# Designing a nanobody against a DUF7344 domain-containing protein

The target was a DUF7344 domain-containing protein from Halovivax ruber.

Target sequence: MSRGNEDAPNKHQLSVDLVLEILSQYQRREILRFCRDAPTNTFPMHQVITHLRDIEAELNDEEPGTDHLQSVLMHVHGPKLDTVGLVEYDIGEQYIEYFPNDQIETALEHIDRMEDDW

Starting nanobody, numbered sequentially along the chain: QVQLQESGGGLVQAGGSLRLSCAASGSIRRIYYAGWYRQAPGKEREQVAGINEDGRTEYADSVKGRFTISRDNDTVYLQMNSLKPEDTAVYYCAAVIELRDSDSFARLYWGQGTQVTVSS

Predicted structure:
Amino acid sequence: MSRGNEDAPNKHQLSVDLVLEILSQYQRREILRFCRDAPTNTFPMHQVITHLRDIEAELNDEEPGTDHLQSVLMHVHGPKLDTVGLVEYDIGEQYIEYFPNDQIETALEHIDRMEDDW
Amino acid sequence: QVQLQESGGGLVQAGGSLRLSCAASGSIRRIYYAGWYRQAPGKEREQVAGINEDGRTEYADSVKGRFTISRDNDTVYLQMNSLKPEDTAVYYCAAVIELRDSDSFARLYWGQGTQVTVSS
Repeated sequence: MSRGNEDAPNKHQLSVDLVLEILSQYQRREILRFCRDAPTNTFPMHQVITHLRDIEAELNDEEPGTDHLQSVLMHVHGPKLDTVGLVEYDIGEQYIEYFPNDQIETALEHIDRMEDDW
Repeated sequence: QVQLQESGGGLVQAGGSLRLSCAASGSIRRIYYAGWYRQAPGKEREQVAGINEDGRTEYADSVKGRFTISRDNDTVYLQMNSLKPEDTAVYYCAAVIELRDSDSFARLYWGQGTQVTVSS
């Protein structure tokens, strides 16, 4: 674990367009849900990968492998979320640190309520 | 279904150039990332270059200044200049793709590879 949990207000303001861009991809929403609901803000990457694998398994009839999810996380979602300050990931130590953002979590909560009604 | 088809490999003299192409086909909604990887005999596969959907690129230190990745829609290119014998390898295209008529799950797909041989 490289950094502790902080409850200080996240002052990194995001535009509405950026919030919508971040939340437009299903796997990114699931990563952020995992981070939001986790008991800590720092956790091993394999827990995120396992979460995504479990979701993929629910969408398919067979249990998928995890190799592609590691690549997807490392090449697509990790960098995207890191660039906007929502996560920091350490490839060497294989950890992800989550930095809660009020705009993102509020928007995600609205999406959760919409999906409950659908 | 998606397919990645590499082309442009071959035999070239040291100091020469090659341009690899990777054409993605199928019911593609979005390509989030594409990259070139290579594997020489007895070595681990390594990333050579990558490009994300925003156009940001990354390169292995061993090819910086000599190789350039670029993308035009569903085709990804690797321009390889000043080739050295140590660049000899099978080169693979890979891409993270979301399909139109499947779940919204982005997945990594690989091409079959194309041989690049650099002679001295």

All structures and binding effects here were predicted by computation, and none was measured in a laboratory.

## CDR3 position 107 and CDR1 position 32

The first design, R107K, was predicted to be a major setback relative to the starting nanobody, which remained the template (the best design so far). The binder's R107 had lain against target E56 and H68 and formed a salt bridge with E56. With lysine, the complex could not be modelled reliably. Lysine keeps the charge but lacks arginine's flat guanidinium group, so charge alone seemed insufficient in this setting.

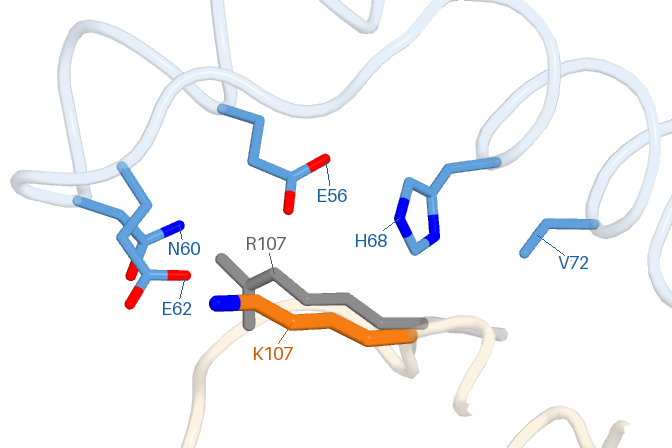
R107K near target E56, N60 and H68, with the old side chain in gray, the new one in orange and target residues in blue. These views use one predicted model apiece and draw its polar contacts as dashes; the text goes by what most predictions agree on, which may be fewer bonds.

The Y32N variant's predicted affinity sank far below the template's. In CDR1, Y32 had rested against target Q25 and V76, whereas the asparagine version had no trustworthy binding pose. A small amide offers much less nonpolar surface than a ring, which may have mattered beside a valine.

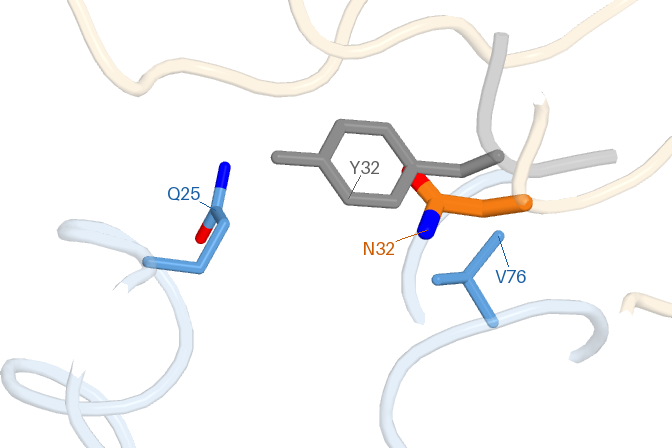
Y32N with target Q25 and V76.

## CDR3 against the target's helices

V96I/A106L was predicted to be favorable and became the template. The binder's V96 had touched target V72 and V76, and isoleucine added S71 and H75. A106 had offered just a backbone hydrogen bond to target Q27. Leucine kept that bond while nestling against Q25, Q27, V72, V76 and H77.

Elsewhere, binder Y32 lost contact with target Q25, framework Y37 lost its hydrogen bond to target H75, and CDR2's D54 lost its salt bridge to target K80. Better filling of the greasy patch around V72 and V76 probably outweighed those losses, although neither mutation was tested alone.

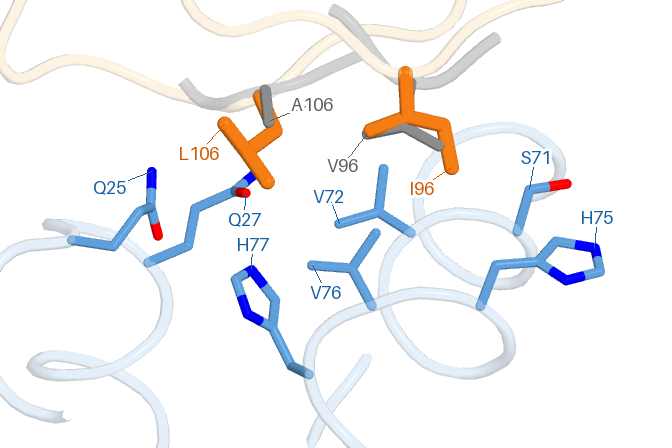
V96I/A106L with target Q25, Q27, S71, V72, H75, V76 and H77.

I96T/F105L came out as a predicted setback. Of the target residues that binder I96 had touched, the smaller, more polar threonine retained only V76. The binder's F105 had sat among target Y26, Q27, L52, I55, E56 and L59, and leucine no longer reached L52 or I55. Both mutations gave up hydrophobic contact, so either could have been responsible.

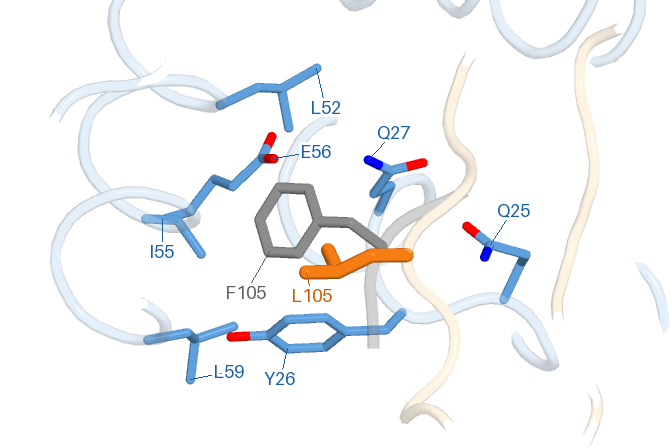
F105L with target Y26, Q27, L52, I55, E56 and L59.

With Y33L/F105Y, expected affinity fell far below the template's. Binder Y33 had leaned on target H75 and F105 had occupied its pocket, but the double mutant gave no dependable pose. Removing the ring beside H75 could have hurt, as could pushing a hydroxyl toward the pocket's leucines and isoleucine. The pair left that question open.

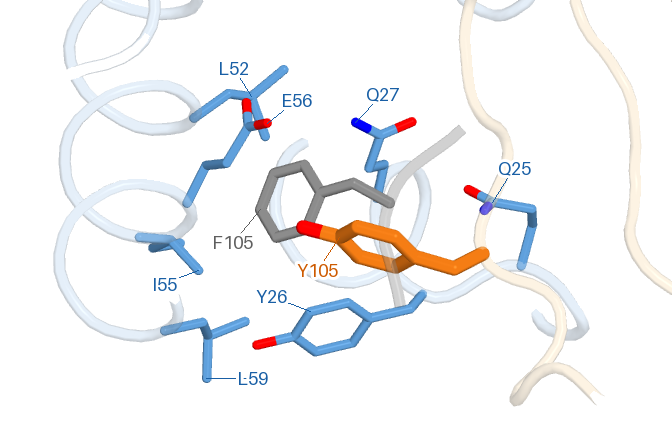
F105Y, laid onto the template's pose, with target Y26, Q27, L52, I55, E56 and L59.

For F105W, the prediction was highly favorable, and this design took over as the template. Tryptophan kept all of phenylalanine's target neighbors and added a hydrogen bond to E56. An indole plausibly suited this pocket because it combines a broad hydrophobic face for L52, I55 and L59 with an NH that can donate to a carboxylate.

The surrounding contacts shifted too. Binder Y32 regained target Q25, and binder E58 in CDR2 formed a hydrogen bond to target H75. Meanwhile, binder I96 let go of target S71, and binder L106 of V76 and H77. As the only mutation, F105W accounted for the net gain.

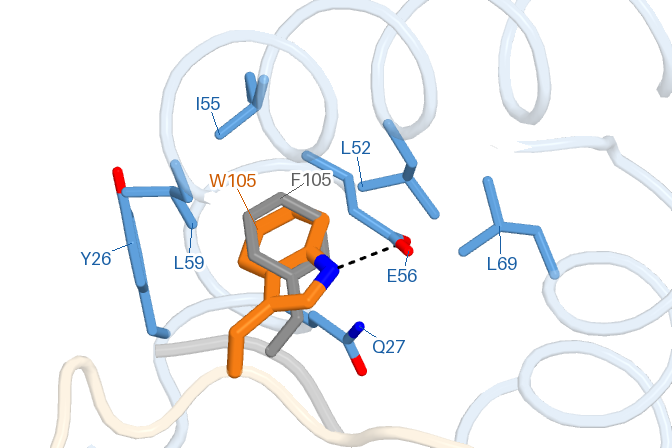
F105W with target Y26, Q27, L52, I55, E56 and L59.

The computed verdict on Y32W/L106S was a large step backward. At binder position 32, tryptophan touched target Q25 and V76 just as tyrosine had. Serine at 106 preserved the backbone bond to target Q27 but lost leucine's close fit against Q25, Q27 and V72.

Binder E58 also lost its bond to target H75, and binder S104 exchanged its backbone bond to target Q25 for a different hydrogen bond to the same residue. New contacts from binder I96 to target H75 and from binder D103 to target Y26 did not compensate. The missing leucine looked like the simplest explanation, though the bulkier W32 could not be cleared.

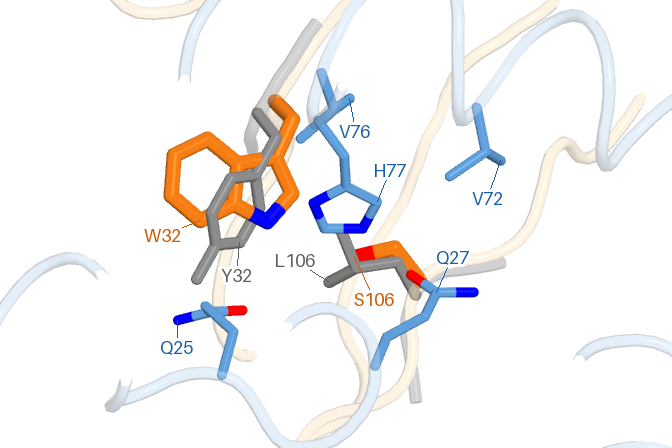
Y32W/L106S with target Q25, Q27, V72, V76 and H77.

## The flanks of CDR3 and the CDR2 contact

S104G/R107Y raised predicted affinity above the template's, and both mutations were carried forward. Glycine kept the binder's backbone hydrogen bond to target Q25, which needs no side chain. In the outgoing template, binder R107 had been hydrogen-bonded to target N60 rather than paired with E56, and tyrosine merely grazed those two residues.

The contacts did not explain the gain. Glycine may have let the loop settle more comfortably beside W105, but the two mutations were not separated. Despite the earlier lysine result, arginine at 107 proved replaceable in this background.

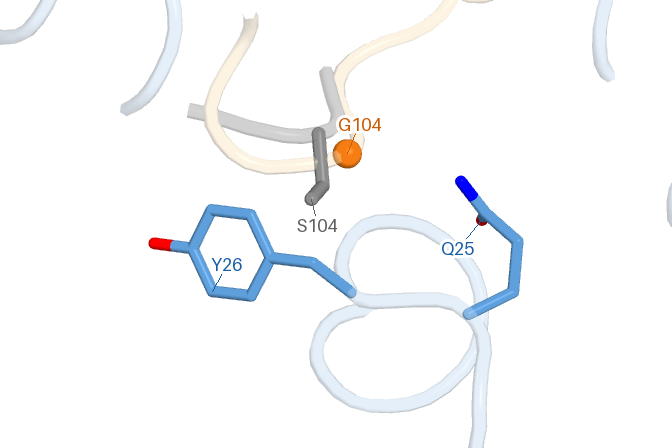
S104G with target Q25 and Y26.

E58D had essentially no predicted effect on binding, so the template kept its glutamate. Binder E58 had hydrogen-bonded to target H75, while aspartate, one carbon shorter, made no lasting contact with the target. That bond apparently contributed little, a reminder that a visible hydrogen bond need not be an important one.

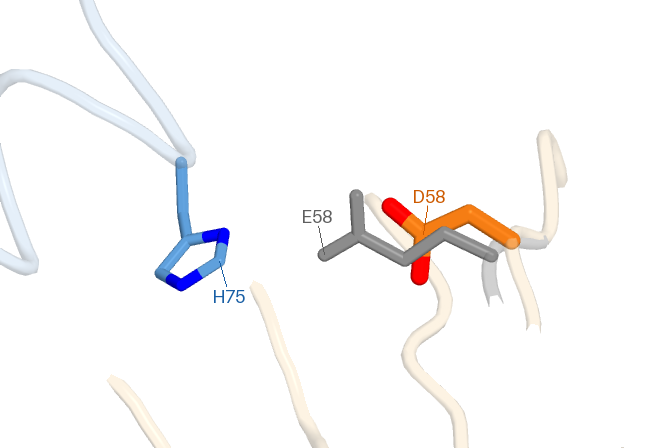
E58D with target H75.

Y32E/E58N amounted to a predicted loss. Glutamate at binder position 32 still touched target V76 but dropped Q25, and asparagine at 58 lost the bond to target H75. Since E58D had shed that bond harmlessly, suspicion fell more on trading the Y32 ring for a charge beside a valine. Asparagine also removed the charge at 58, however, so the comparison was imperfect.

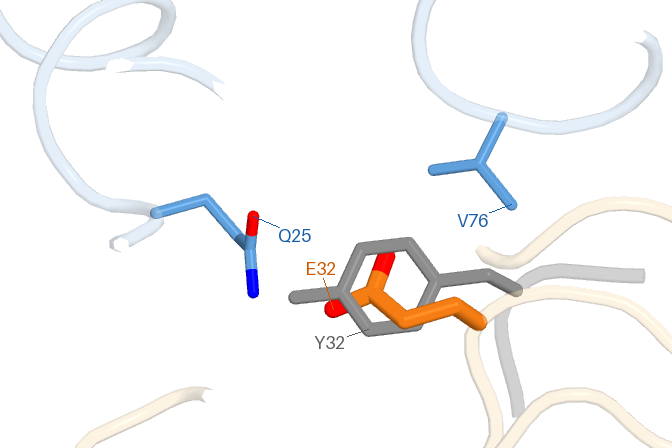
Y32E with target Q25 and V76.

The D103S variant's modelled affinity stayed about level with the template's, and the mutation was not kept. In CDR3, D103 had only brushed target Y26. Serine sat more closely against it, and binder Y107 made firmer contact with target E56. These additions brought no clear benefit, suggesting that position 103 was peripheral and did not need its charge.

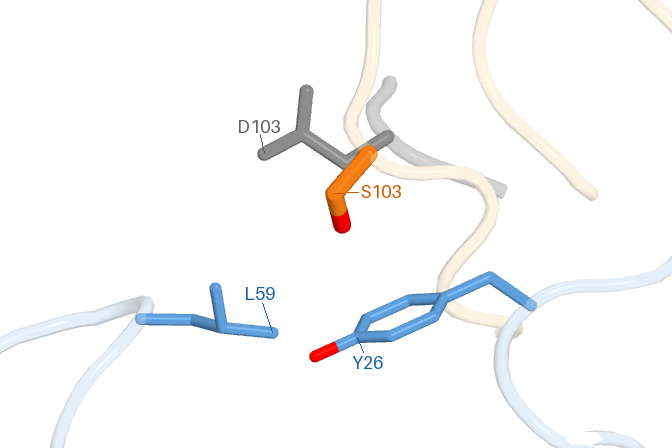
D103S with target Y26 and L59.

E98N/Y107F was computed to be unfavorable. The binder's E98, in CDR3, had made glancing contact with target Q25, which asparagine did not sustain. Phenylalanine at 107 still skimmed target N60 but no longer E56. Such faint contacts explained little, although the lost charge or hydroxyl might have helped support the loop.

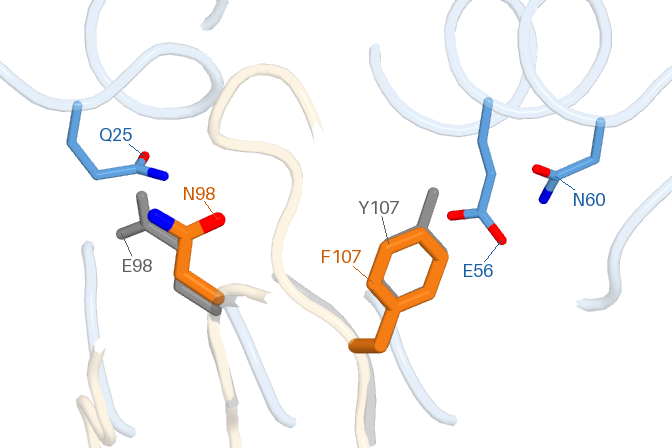
E98N/Y107F with target Q25, E56 and N60.

## Facing target S24–Y26 and H75–V76

I96L/G104P registered as a severe setback in the prediction. Leucine at binder position 96 kept target S71 and V72 but lost V76, showing that side chains of equal size can fit differently. Proline at 104 retained the backbone bond to target Q25 and even gained contact with Y26. Its ring restricts the backbone, though, and may have strained the loop next to W105. Either mutation could have driven the drop.

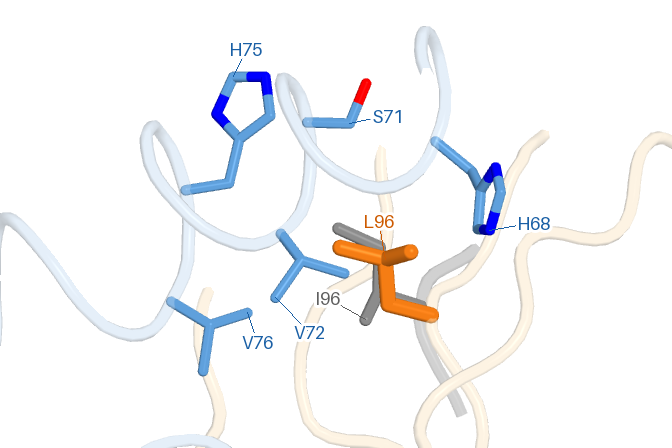
I96L with target S71, V72, H75 and V76.

Expected affinity for Y32P/G104R slipped below the template's. Proline at binder position 32 touched target V76 but not Q25. Arginine at 104 kept the backbone bond to target Q25 and added a hydrogen bond to the backbone of S24. That extra bond was evidently not enough to offset the loss of the tyrosine ring, the glycine's flexibility, or both.

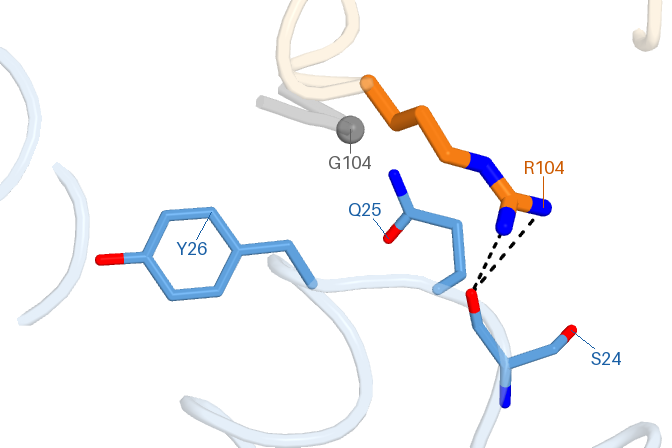
G104R with target S24, Q25 and Y26.

Y33H/Y107F was unfavorable for predicted binding. Histidine at binder position 33 stayed against target H75, as tyrosine had, and binder Y37 and I96 gained a hydrogen bond and a close contact, respectively, with H75. Phenylalanine at 107 had no persistent target contact. Both designs containing Y107F had fallen behind, hinting that the hydroxyl was useful near target E56 and N60, but each carried a second mutation.

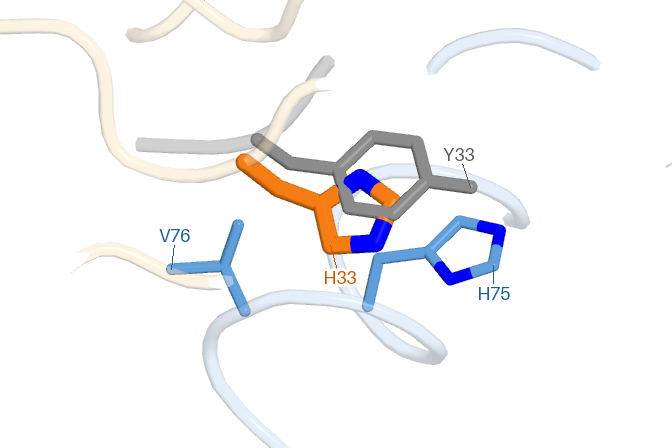
Y33H with target H75 and V76.

The forecast for E58N/G104K was a setback. Asparagine at binder position 58 again lost the bond to target H75, while lysine at 104 kept the backbone bond to target Q25 and added nothing. Given the neutral E58D result, a long side chain at 104 was a reasonable suspect, though removing the charge at 58 might also have cost something.

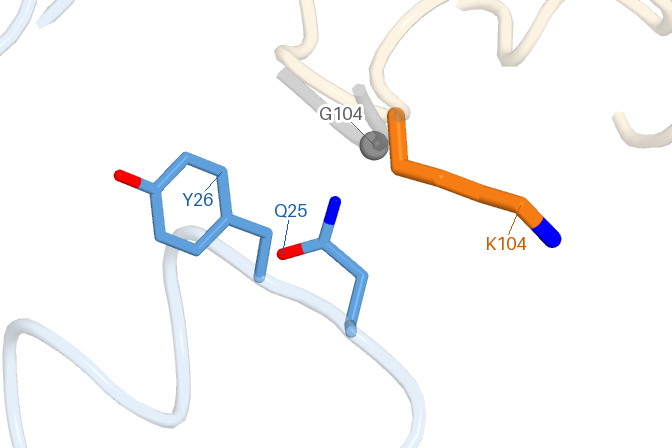
G104K with target Q25 and Y26.

## The interface as a whole

The best design overall carried V96I/S104G/F105W/A106L/R107Y, all in CDR3. It was predicted to bind far better than the starting nanobody, and its interface was modelled with confidence.

Final sequence: QVQLQESGGGLVQAGGSLRLSCAASGSIRRIYYAGWYRQAPGKEREQVAGINEDGRTEYADSVKGRFTISRDNDTVYLQMNSLKPEDTAVYYCAAIIELRDSDGWLYLYWGQGTQVTVSS

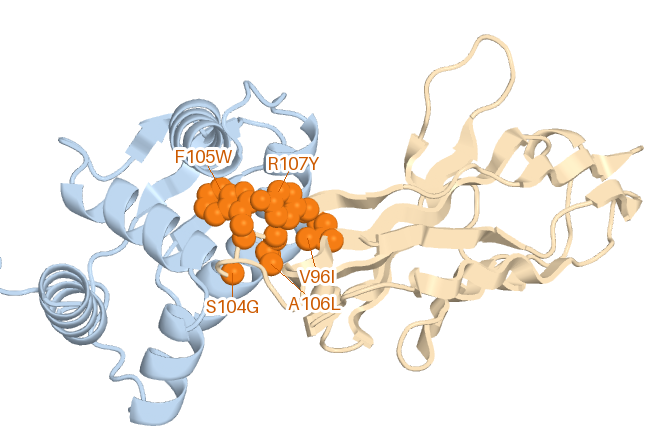
The whole final complex, with the target in pale blue, the binder in pale orange and the side chains that differ from the start as orange spheres.

The predictions favored a hydrophobic CDR3 anchored by tryptophan at 105, filling the target pocket of Y26, Q27, L52, I55, E56 and L59 and hydrogen-bonding to E56. That was the only improvement traced to a single mutation. They also favored branched nonpolar side chains around target V72: binder I96 against S71, V72 and V76, and binder L106 against Q25, Q27 and V72. Binder L108 rested on target H68 but was never varied.

Around this core, the best predictions kept tyrosine at binder position 32 against target Q25 and V76, and at 33 against H75. They favored glycine at 104, bonded through its backbone to target Q25, together with tyrosine at 107. Positions 58 and 103 each tolerated a modest substitution without gain.

The predictions argued against small polar residues at binder positions 32, 96 and 106, proline or long basic side chains at 104, and seemingly conservative swaps such as I96L, F105Y, R107K and Y107F. Apart from Y32N and R107K, those warnings came from paired mutations and were less certain. Overall, the modelled target rewarded well-fitted hydrophobic contact more consistently than extra polar bonds at the rim.